Antibody mutations against an actinomycete acyl carrier protein

The target is an acyl carrier protein from Actinomycetes: MAYSEKEILDGLAEIIDEIAGVPAAEVTPEKSFVDDLDIDSLSMVEIAVAAQDKFGVEIPDDQLKDLKTVQDVINYIQK

The starting antibody Fv, numbered sequentially along each chain, is: VH: QVQLVQSGSELKKPGASVKVSCKASGYTFTDYKMHWVRQAPGQGLEWMGWINADTGEPTYADDFKGRFVFSLDTSVSTAYLQISSLKAEDTAVYYCAREGVLYLAIKYWGQGTLVTVSS VL: DIVMTQSPLSLPVTPGEPASISCKSSQSLLKSDDGRNQLAWYLQKPGQSPQLLIYWGSKRASGVPDRFSGSGSGTDFTLKISRVEAEDVGVYYCKQDYGLPAFGQGTKLEIK

Predicted complex (target, then binder):
Amino acid sequence: MAYSEKEILDGLAEIIDEIAGVPAAEVTPEKSFVDDLDIDSLSMVEIAVAAQDKFGVEIPDDQLKDLKTVQDVINYIQK
Amino acid sequence: QVQLVQSGSELKKPGASVKVSCKASGYTFTDYKMHWVRQAPGQGLEWMGWINADTGEPTYADDFKGRFVFSLDTSVSTAYLQISSLKAEDTAVYYCAREGVLYLAIKYWGQGTLVTVSS
Amino acid sequence: DIVMTQSPLSLPVTPGEPASISCKSSQSLLKSDDGRNQLAWYLQKPGQSPQLLIYWGSKRASGVPDRFSGSGSGTDFTLKISRVEAEDVGVYYCKQDYGLPAFGQGTKLEIK
């Protein structure tokens, strides 16, 4: 069953909070992981692994570097 | 944002039943277990168990197998705790609580529901 | 059954001074698959619901001040407050999540 954009945002925001310490309320679709949320590359890898497990998707490393905003990840998960 | 809003306080006589509700919002209700925690007056926190919000399957701590029943209504994103054959020692604040995404233990708490059982 | 033992049970502190609370488990809380300790710390301020302070033994939850830190691994865990403030008054609980959850007895922190 596919997740809605809201379901993905909600889950992703909590994942980012728990891994990177960014309050979930600050995680909105337009935010850049690096520029806005100050998430480092190790945290980004951990976030991607957690998102794969929660949403049942695969995010290969070469695809991950192209996902710059929260919306990019939402769009990727919805494919 | 995740919110758990519980029903109001209850005053009951021994032998009665009570049903406490916990309405969840801000997340996909069926994705996470809902925990119940008891705190008797002046006492510490006691984990009562959880209910799997996807399957409806409850797990109870040993001391809470019997008169305590967890249930759900997923159509309104609400969990319930029912206590039958109330005893004076059931007087306590009852909390619902939700697990974290990666950290599988309690992260978000309801405001608590005081159940008072008095003759 | 995993038994959680907290000490001290009562902790009077002068504002501005450090505080330290111990939590010991009857067995290791370290999960081998991810290397994370299944141990959390909660604060229950007077009249409030508990709030998560620390998880995985040492990870500070969002919004929790830097003066709170968690340390330890396996069976021995410590919560430290570097400088106690008036708002830190309440009861502190450790909780294990390695097996079915269980709380410690609580440590009541008071201002003397």

All structures and all gains or losses in binding below are computed predictions that no experiment has checked.

The first mutant is heavy-chain L102K, in CDR-H3. Leu102 rests against target Ile19 and Ala50, and its backbone hydrogen-bonds to target Glu18. The mutant is predicted to bind more weakly than the starting design, which remains the reference. Lysine keeps the backbone bond but lies along Glu18 and leaves Ile19 and Ala50, probably because a charged tip suits that nonpolar patch poorly.

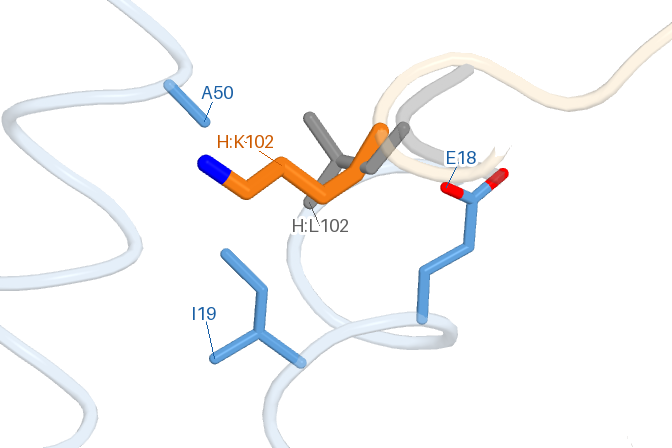
Heavy-chain L102K with target Glu18, Ile19 and Ala50, showing the old side chain in gray, the new one in orange and target residues in blue. Each close-up shows one of several predicted models, with close polar atoms joined by dashes; the text follows the consensus of the predictions, so the two can differ.

Next door is heavy-chain Y103R, where the tyrosine hydrogen-bonds to target Glu18 through its backbone. Predicted affinity is higher, and this becomes the reference. Arg103 has no lasting target contact, although heavy-chain Val101 now leans on Glu18. A positive charge near an acidic surface may help, but the contacts do not clearly explain the gain.

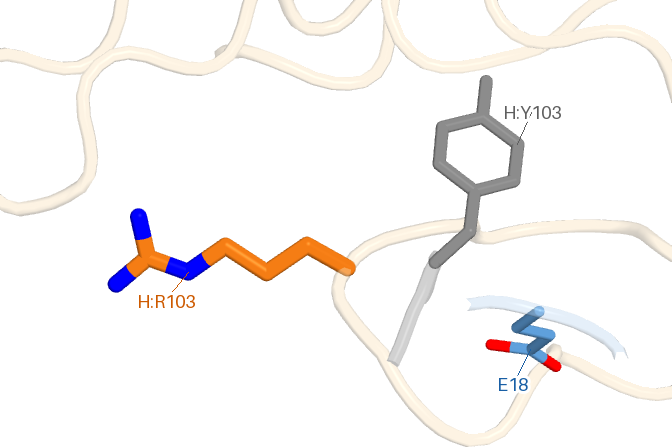
Heavy-chain Y103R beside target Glu18.

Heavy-chain G26N, T28M and L102E come together with light-chain S62T. Gly26 and Thr28 graze target Asp10 and Glu7 respectively, Leu102 covers the nonpolar patch, and Ser62 hydrogen-bonds to target Asp17 and touches target Pro23. The set is predicted to diminish binding sharply, and no reliable bound structure emerges. A glutamate on a nonpolar patch beside target Glu18 is a plausible culprit, though it is not tested alone.

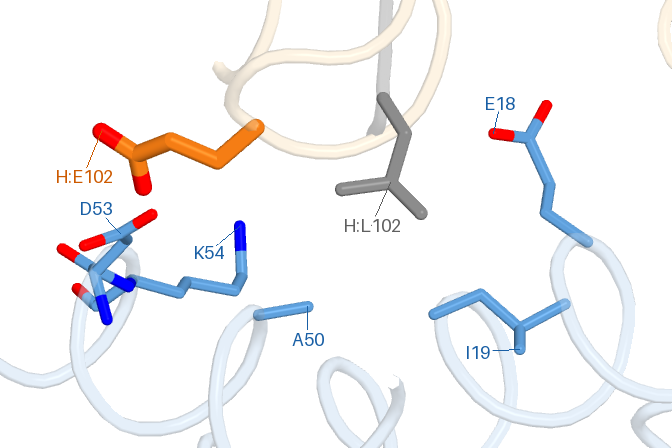
Heavy-chain L102E with target Glu18, Ile19, Ala50, Asp53 and Lys54.

Heavy-chain Y32R replaces a CDR-H1 tyrosine that hydrogen-bonds to target Lys54. Predicted affinity is much lower than for the reference. The arginine puts its positive charge close to Lys54, so repulsion probably takes the place of a favorable bond. Heavy-chain Tyr108 also loses its packing against target Glu14, and a new salt bridge from heavy-chain Lys107 to target Asp17 does not compensate.

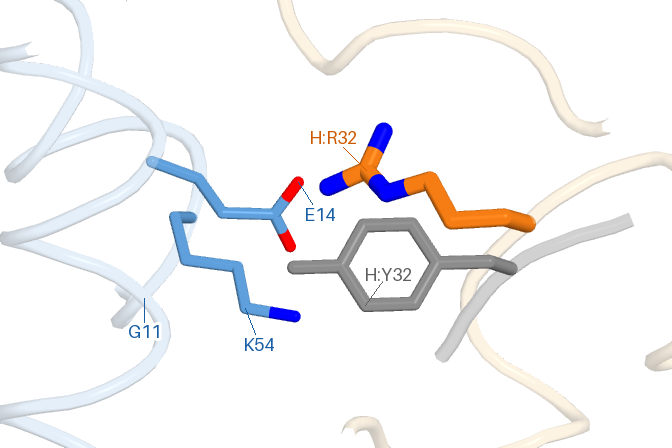
Heavy-chain Y32R with target Gly11, Glu14 and Lys54.

The next mutant combines heavy-chain L102R, L104N and K107I with light-chain Q38Y. Leu102 sits on target Ile19 and Ala50, Lys107 forms a salt bridge with target Glu18, and Leu104 and Gln38 have no consistent partner. It is predicted to bind far more weakly. Arg102 reaches target Glu46 but leaves Ala50, while Ile107 touches Glu18 without pairing with its charge. Light-chain Tyr55 and Lys59 also lose their bonds to the target backbone. The damage around Glu18 probably outweighs the new salt bridge.

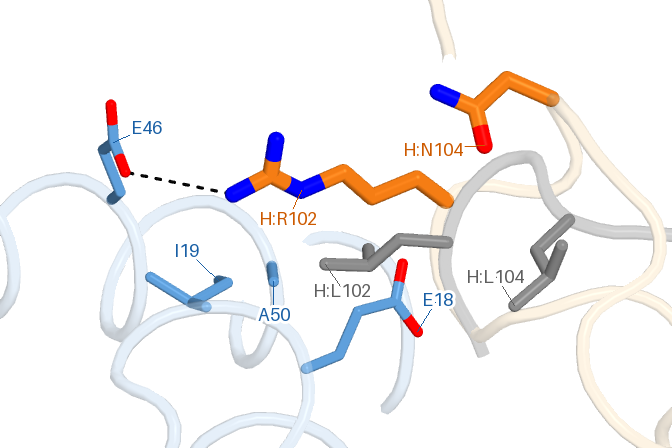
Heavy-chain L102R and L104N with target Glu18, Ile19, Glu46 and Ala50.

Heavy-chain Y27F and T28K alter CDR-H1, where Tyr27 brushes target Asp10 and Glu14 and Thr28 just reaches target Glu7. The pair is predicted to boost binding and joins Y103R in the reference. Lys28 lies against target Tyr3 and Glu7, and heavy-chain Asp31 gains packing and a hydrogen bond with Tyr3, although CDR-H3 gives up some packing. The longer side chain plausibly helps engage the target's N-terminal region, but the two mutations cannot be credited separately.

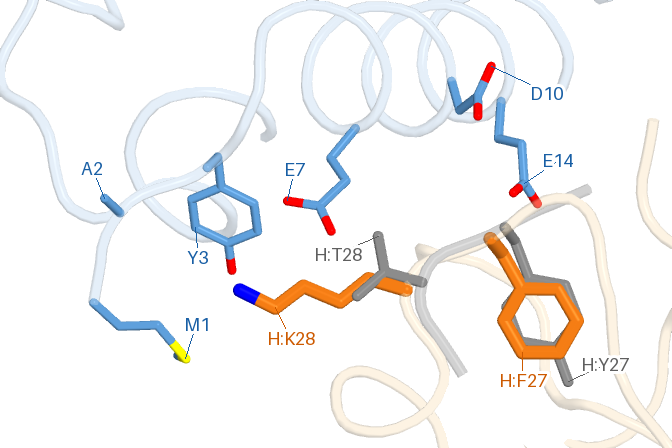
Heavy-chain T28K and Y27F with target Tyr3, Glu7, Asp10 and Glu14.

Heavy-chain K28I, R98S and K107N are then combined with light-chain S62N. Lys28 contacts target Tyr3 and Glu7, Arg98 and Lys107 form salt bridges with target Glu14 and Glu18 respectively, and Ser62 bonds to target Asp17. Predicted affinity is far lower, and the antibody cannot be placed with confidence. Stripping positive charges from opposite an acidic helix is the likely problem.

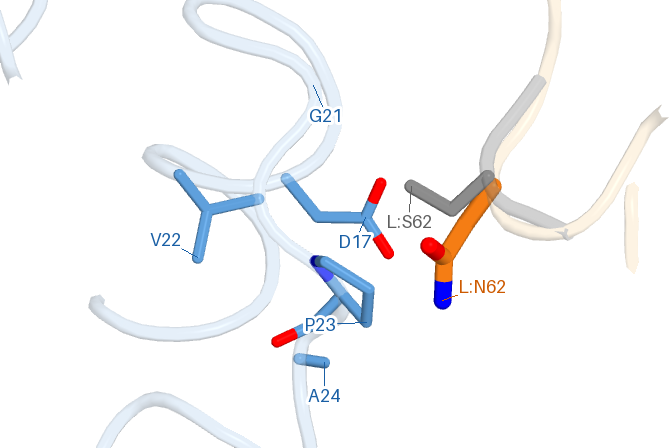
Light-chain S62N, overlaid on the reference pose, with target Asp17, Gly21 and Pro23.

Heavy-chain D31L and L102Y change an aspartate that engages target Tyr3 and forms a salt bridge with target Lys54, and a leucine that rests on target Ile19. This mutant is predicted to bind much more weakly. Leu31 still touches Tyr3 and Lys54 but offers no charge, and Tyr102 shifts to target Val49 and Ala50. Heavy-chain Tyr32 and Tyr108 lose their hydrogen bonds. New salt bridges, from heavy-chain Lys28 to target Glu7 and heavy-chain Glu99 to Lys54, apparently cannot offset the rearrangement.

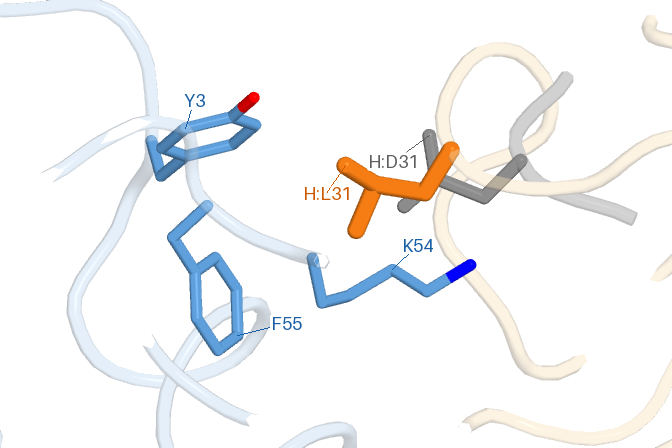
Heavy-chain D31L with target Tyr3, Lys54 and Phe55.

Heavy-chain L102M is paired with light-chain Y55I. Leu102 contacts target Ile19, while Tyr55, a framework residue, lies against target Glu18 and hydrogen-bonds to its backbone. Predicted affinity is lower. Methionine covers target Glu18, Ile19 and Ala50, but Ile55 hardly reaches Glu18 and has no hydroxyl to bond with. That makes the lost tyrosine the likelier cause, though neither mutation is isolated.

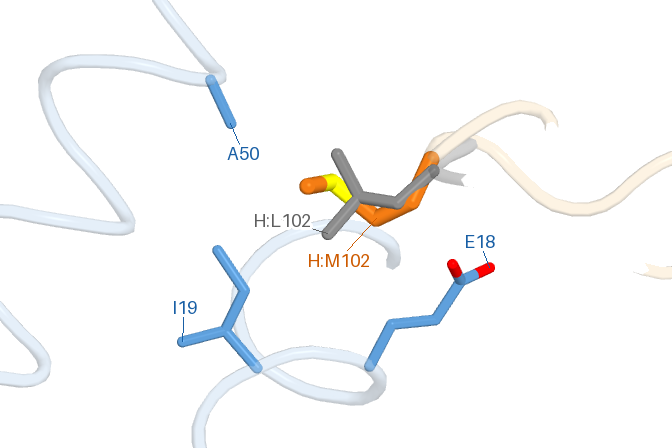
Heavy-chain L102M with target Glu18, Ile19 and Ala50.

Heavy-chain V101I adds a carbon to a side chain nestled against target Glu14 and Ile15. The mutation is predicted to diminish binding. Isoleucine keeps those contacts and extends to target Gly11 and Lys54, while light-chain Ser62 slips off target Pro23. The contacts give no clear reason for the loss, which shows that touching more of the target need not improve a prediction.

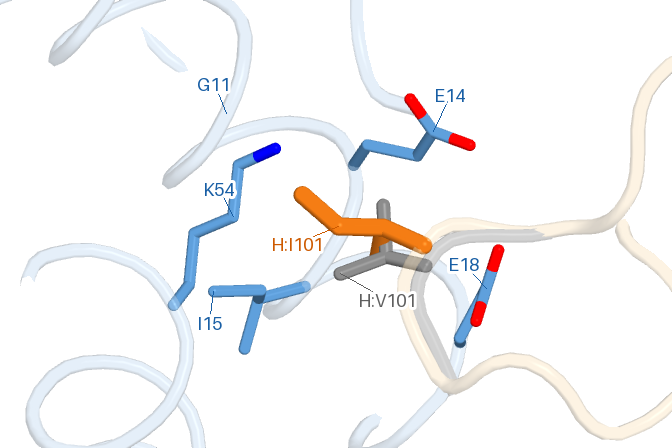
Heavy-chain V101I with target Gly11, Glu14, Ile15, Glu18 and Lys54.

Another mutant carries heavy-chain Y32W and G100F with light-chain R36T and S62D. Tyr32 and Ser62 hydrogen-bond to target Lys54 and Asp17 respectively, while Gly100 skims target Glu18 and Arg36 skims target Glu46. It is predicted to bind far more weakly, with no trustworthy structure to inspect. Crowding from the larger rings and repulsion between Asp62 and target Asp17 are both possible.

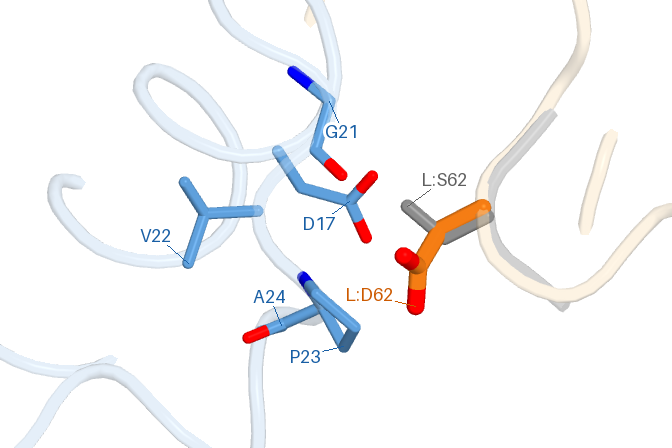
Light-chain S62D, overlaid on the reference pose, with target Asp17, Gly21 and Pro23.

Heavy-chain D31L and Y32Q come with light-chain Y55R and K59H. The heavy-chain pair holds target Lys54, and the light-chain pair bonds to the backbone of target Glu18 and Ile19. Predicted affinity is much lower. The binding geometry is uncertain, but disturbing polar contacts on both sides of the site could account for the loss.

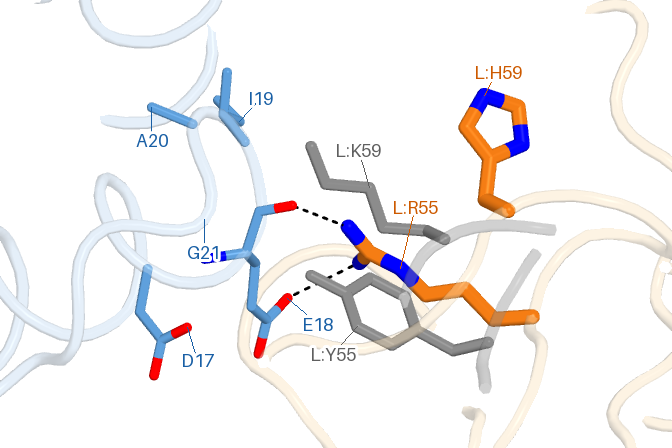
Light-chain Y55R and K59H with target residues Asp17 through Gly21.

Heavy-chain Y32A removes both the ring and the hydroxyl that bonds to target Lys54. The mutant is predicted to bind more weakly. Ala32 makes no stable target contact, and light-chain Trp56 loses its packing against target Glu18, even as heavy-chain Leu102 and Leu104 settle onto that residue. The penalty is milder than with arginine, suggesting that a gap beside Lys54 costs less than a like charge.

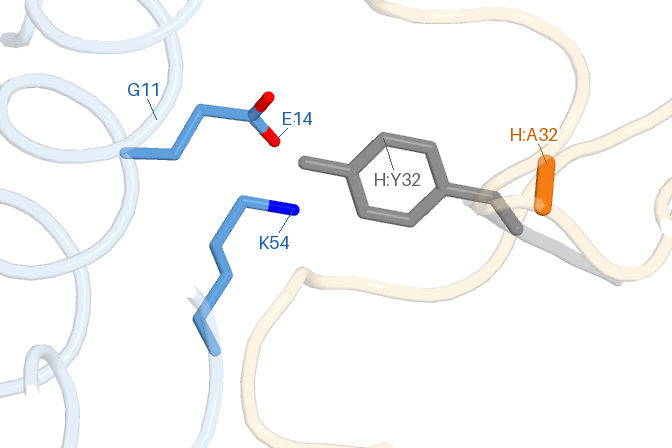
Heavy-chain Y32A with target Gly11, Glu14 and Lys54.

Heavy-chain F27Y, R98S, V101K and Y108K all surround target Glu14. Phe27 grazes it, Arg98 pairs with its charge, Val101 presses against it and target Ile15, and Tyr108 hydrogen-bonds to it. Together the mutations are predicted to diminish binding greatly, and no convincing complex results. The new lysines presumably cannot reproduce the fit around Glu14, despite their complementary charge.

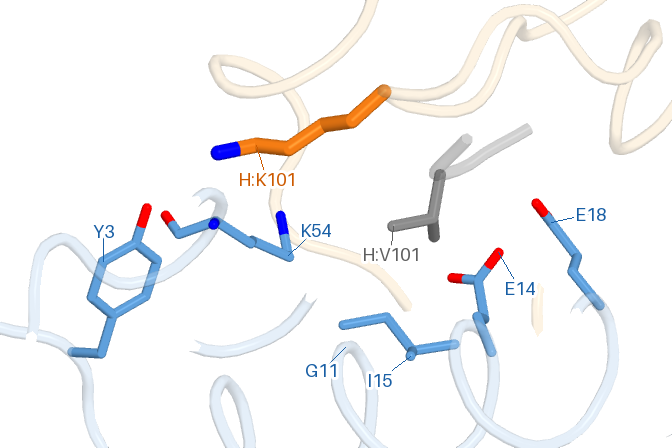
Heavy-chain V101K, overlaid on the reference pose, with target Gly11, Glu14, Ile15, Glu18 and Lys54.

Heavy-chain R98Y changes only the arginine that forms the salt bridge with target Glu14. Predicted affinity is far lower, and the antibody finds no well-defined placement. Tyrosine cannot supply the charge and may fit poorly at the base of CDR-H3. As a single mutation, this points directly to Arg98 being important, and it may help explain both mutants containing R98S.

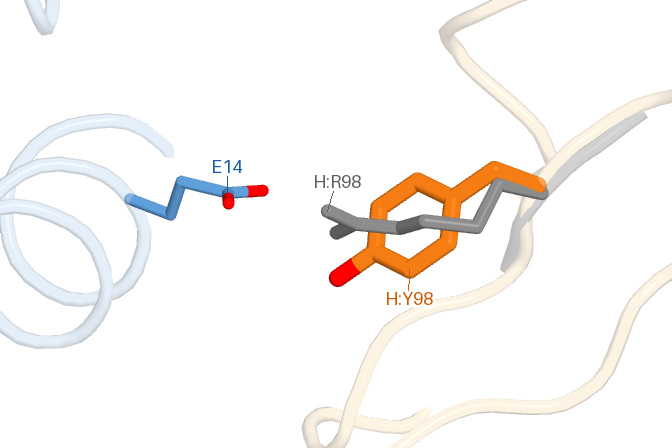
Heavy-chain R98Y, overlaid on the reference pose, with target Glu14.

Next come heavy-chain Y32F, V101I, R103Y and L104D. Tyr32 bonds to target Lys54, Val101 sits against target Glu14 and Ile15, and Arg103 and Leu104 have no persistent target contact. The combination is predicted to bind more tightly and becomes the reference. Ile101 spans target Gly11, Glu14, Ile15, Glu18 and Lys54, the restored Tyr103 leans on Glu18, and heavy-chain Leu102 adds contacts with target Ile15, Glu18 and Ala50. Phe32 only brushes the target, Asp104 has no steady partner, and light-chain Tyr55 and Trp56 let go of Glu18.

Closer CDR-H3 packing is a reasonable explanation, but no single mutation can take the credit. V101I alone was unfavorable and R103Y reverses an earlier gain, so either their effects depend on their neighbors or the other mutations outweigh them.

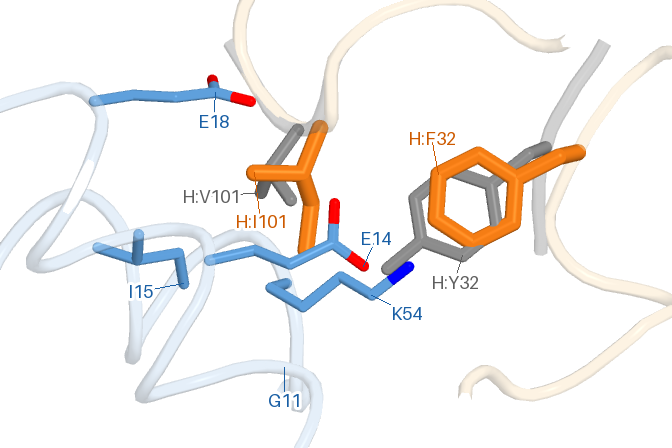
Heavy-chain V101I and Y32F with target Gly11, Glu14, Ile15, Glu18 and Lys54.

On that background, heavy-chain K28L, L102N and K107N are combined with light-chain S62N. Lys28 engages target Ala2, Tyr3 and Glu7, Leu102 fills the nonpolar patch, Lys107 forms salt bridges with target Asp17 and Glu18, and Ser62 bonds to Asp17. Predicted affinity is much lower, with no dependable structure. Losing hydrophobic packing and charge pairing together is the likely reason.

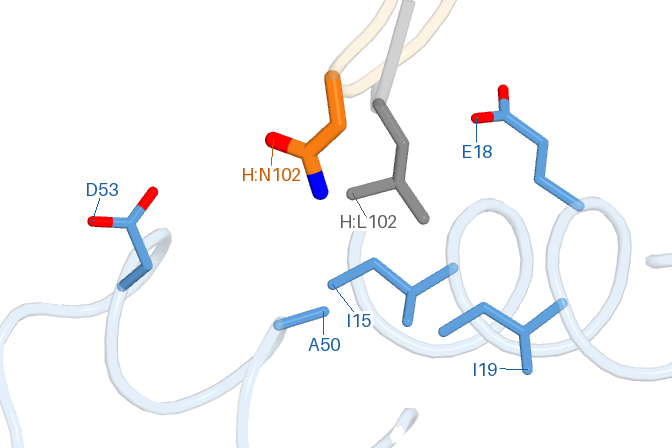
Heavy-chain L102N, overlaid on the reference pose, with target Ile15, Glu18, Ile19 and Ala50.

Heavy-chain D31G, F32K, Y103E and Y108N replace an aspartate bonded to target Tyr3 and Lys54, a phenylalanine skimming target Glu14 and Lys54, and tyrosines against target Glu18 and Glu14. This mutant is predicted to bind far more weakly, and its placement is unresolved. Besides removing contacts, it may set like charges together, with Lys32 near target Lys54 and Glu103 near target Glu18.

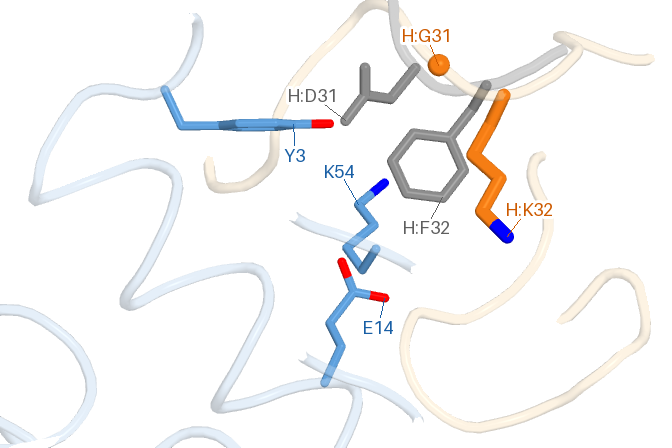
Heavy-chain D31G and F32K, overlaid on the reference pose, with target Tyr3, Glu14 and Lys54.

The best design overall therefore carries heavy-chain Y27F, T28K, Y32F, V101I and L104D, with position 103 back to tyrosine and the light chain unchanged. It is predicted to bind much more tightly than the starting design, and its interface is modelled with confidence.

Its sequence is: VH: QVQLVQSGSELKKPGASVKVSCKASGFKFTDFKMHWVRQAPGQGLEWMGWINADTGEPTYADDFKGRFVFSLDTSVSTAYLQISSLKAEDTAVYYCAREGILYDAIKYWGQGTLVTVSS VL: DIVMTQSPLSLPVTPGEPASISCKSSQSLLKSDDGRNQLAWYLQKPGQSPQLLIYWGSKRASGVPDRFSGSGSGTDFTLKISRVEAEDVGVYYCKQDYGLPAFGQGTKLEIK

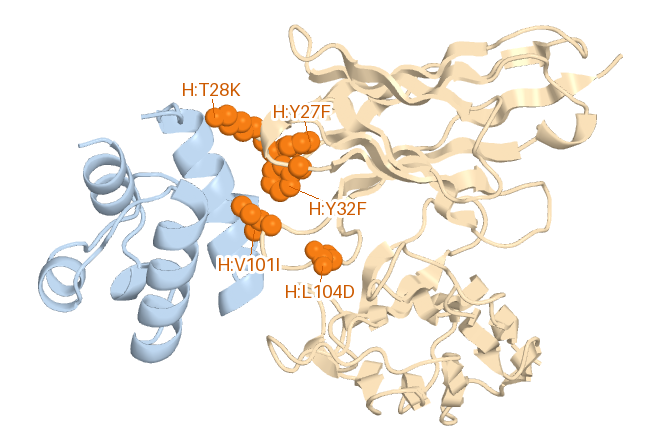
The final complex, with the target in pale blue, the antibody in pale orange and side chains that differ from the start as orange spheres.

Against this target, the predictions favor well-placed partners for the acidic helix: heavy-chain Arg98 and Tyr108 for target Glu14, heavy-chain Lys107 for target Asp17 and Glu18, and light-chain Ser62 as a small hydrogen-bonding partner for Asp17. Of these, only Arg98 is tested alone. They also favor aliphatic side chains at heavy-chain 101 and 102, covering target Ile15, Ile19 and Ala50 while the loop backbone bonds to Glu18. The choice between valine and isoleucine at 101 appears to depend on context.

In CDR-H1, the favored arrangement has heavy-chain Lys28 reaching the target's N-terminal region, Asp31 between target Tyr3 and Lys54, and an uncharged ring, tyrosine or phenylalanine, at 32. The predictions argue against a positive charge at heavy-chain 32, charged or polar side chains at heavy-chain 102, and giving up the existing salt bridges. Positive charge seems useful only in particular places, and extra contacts alone are no guarantee of higher predicted affinity.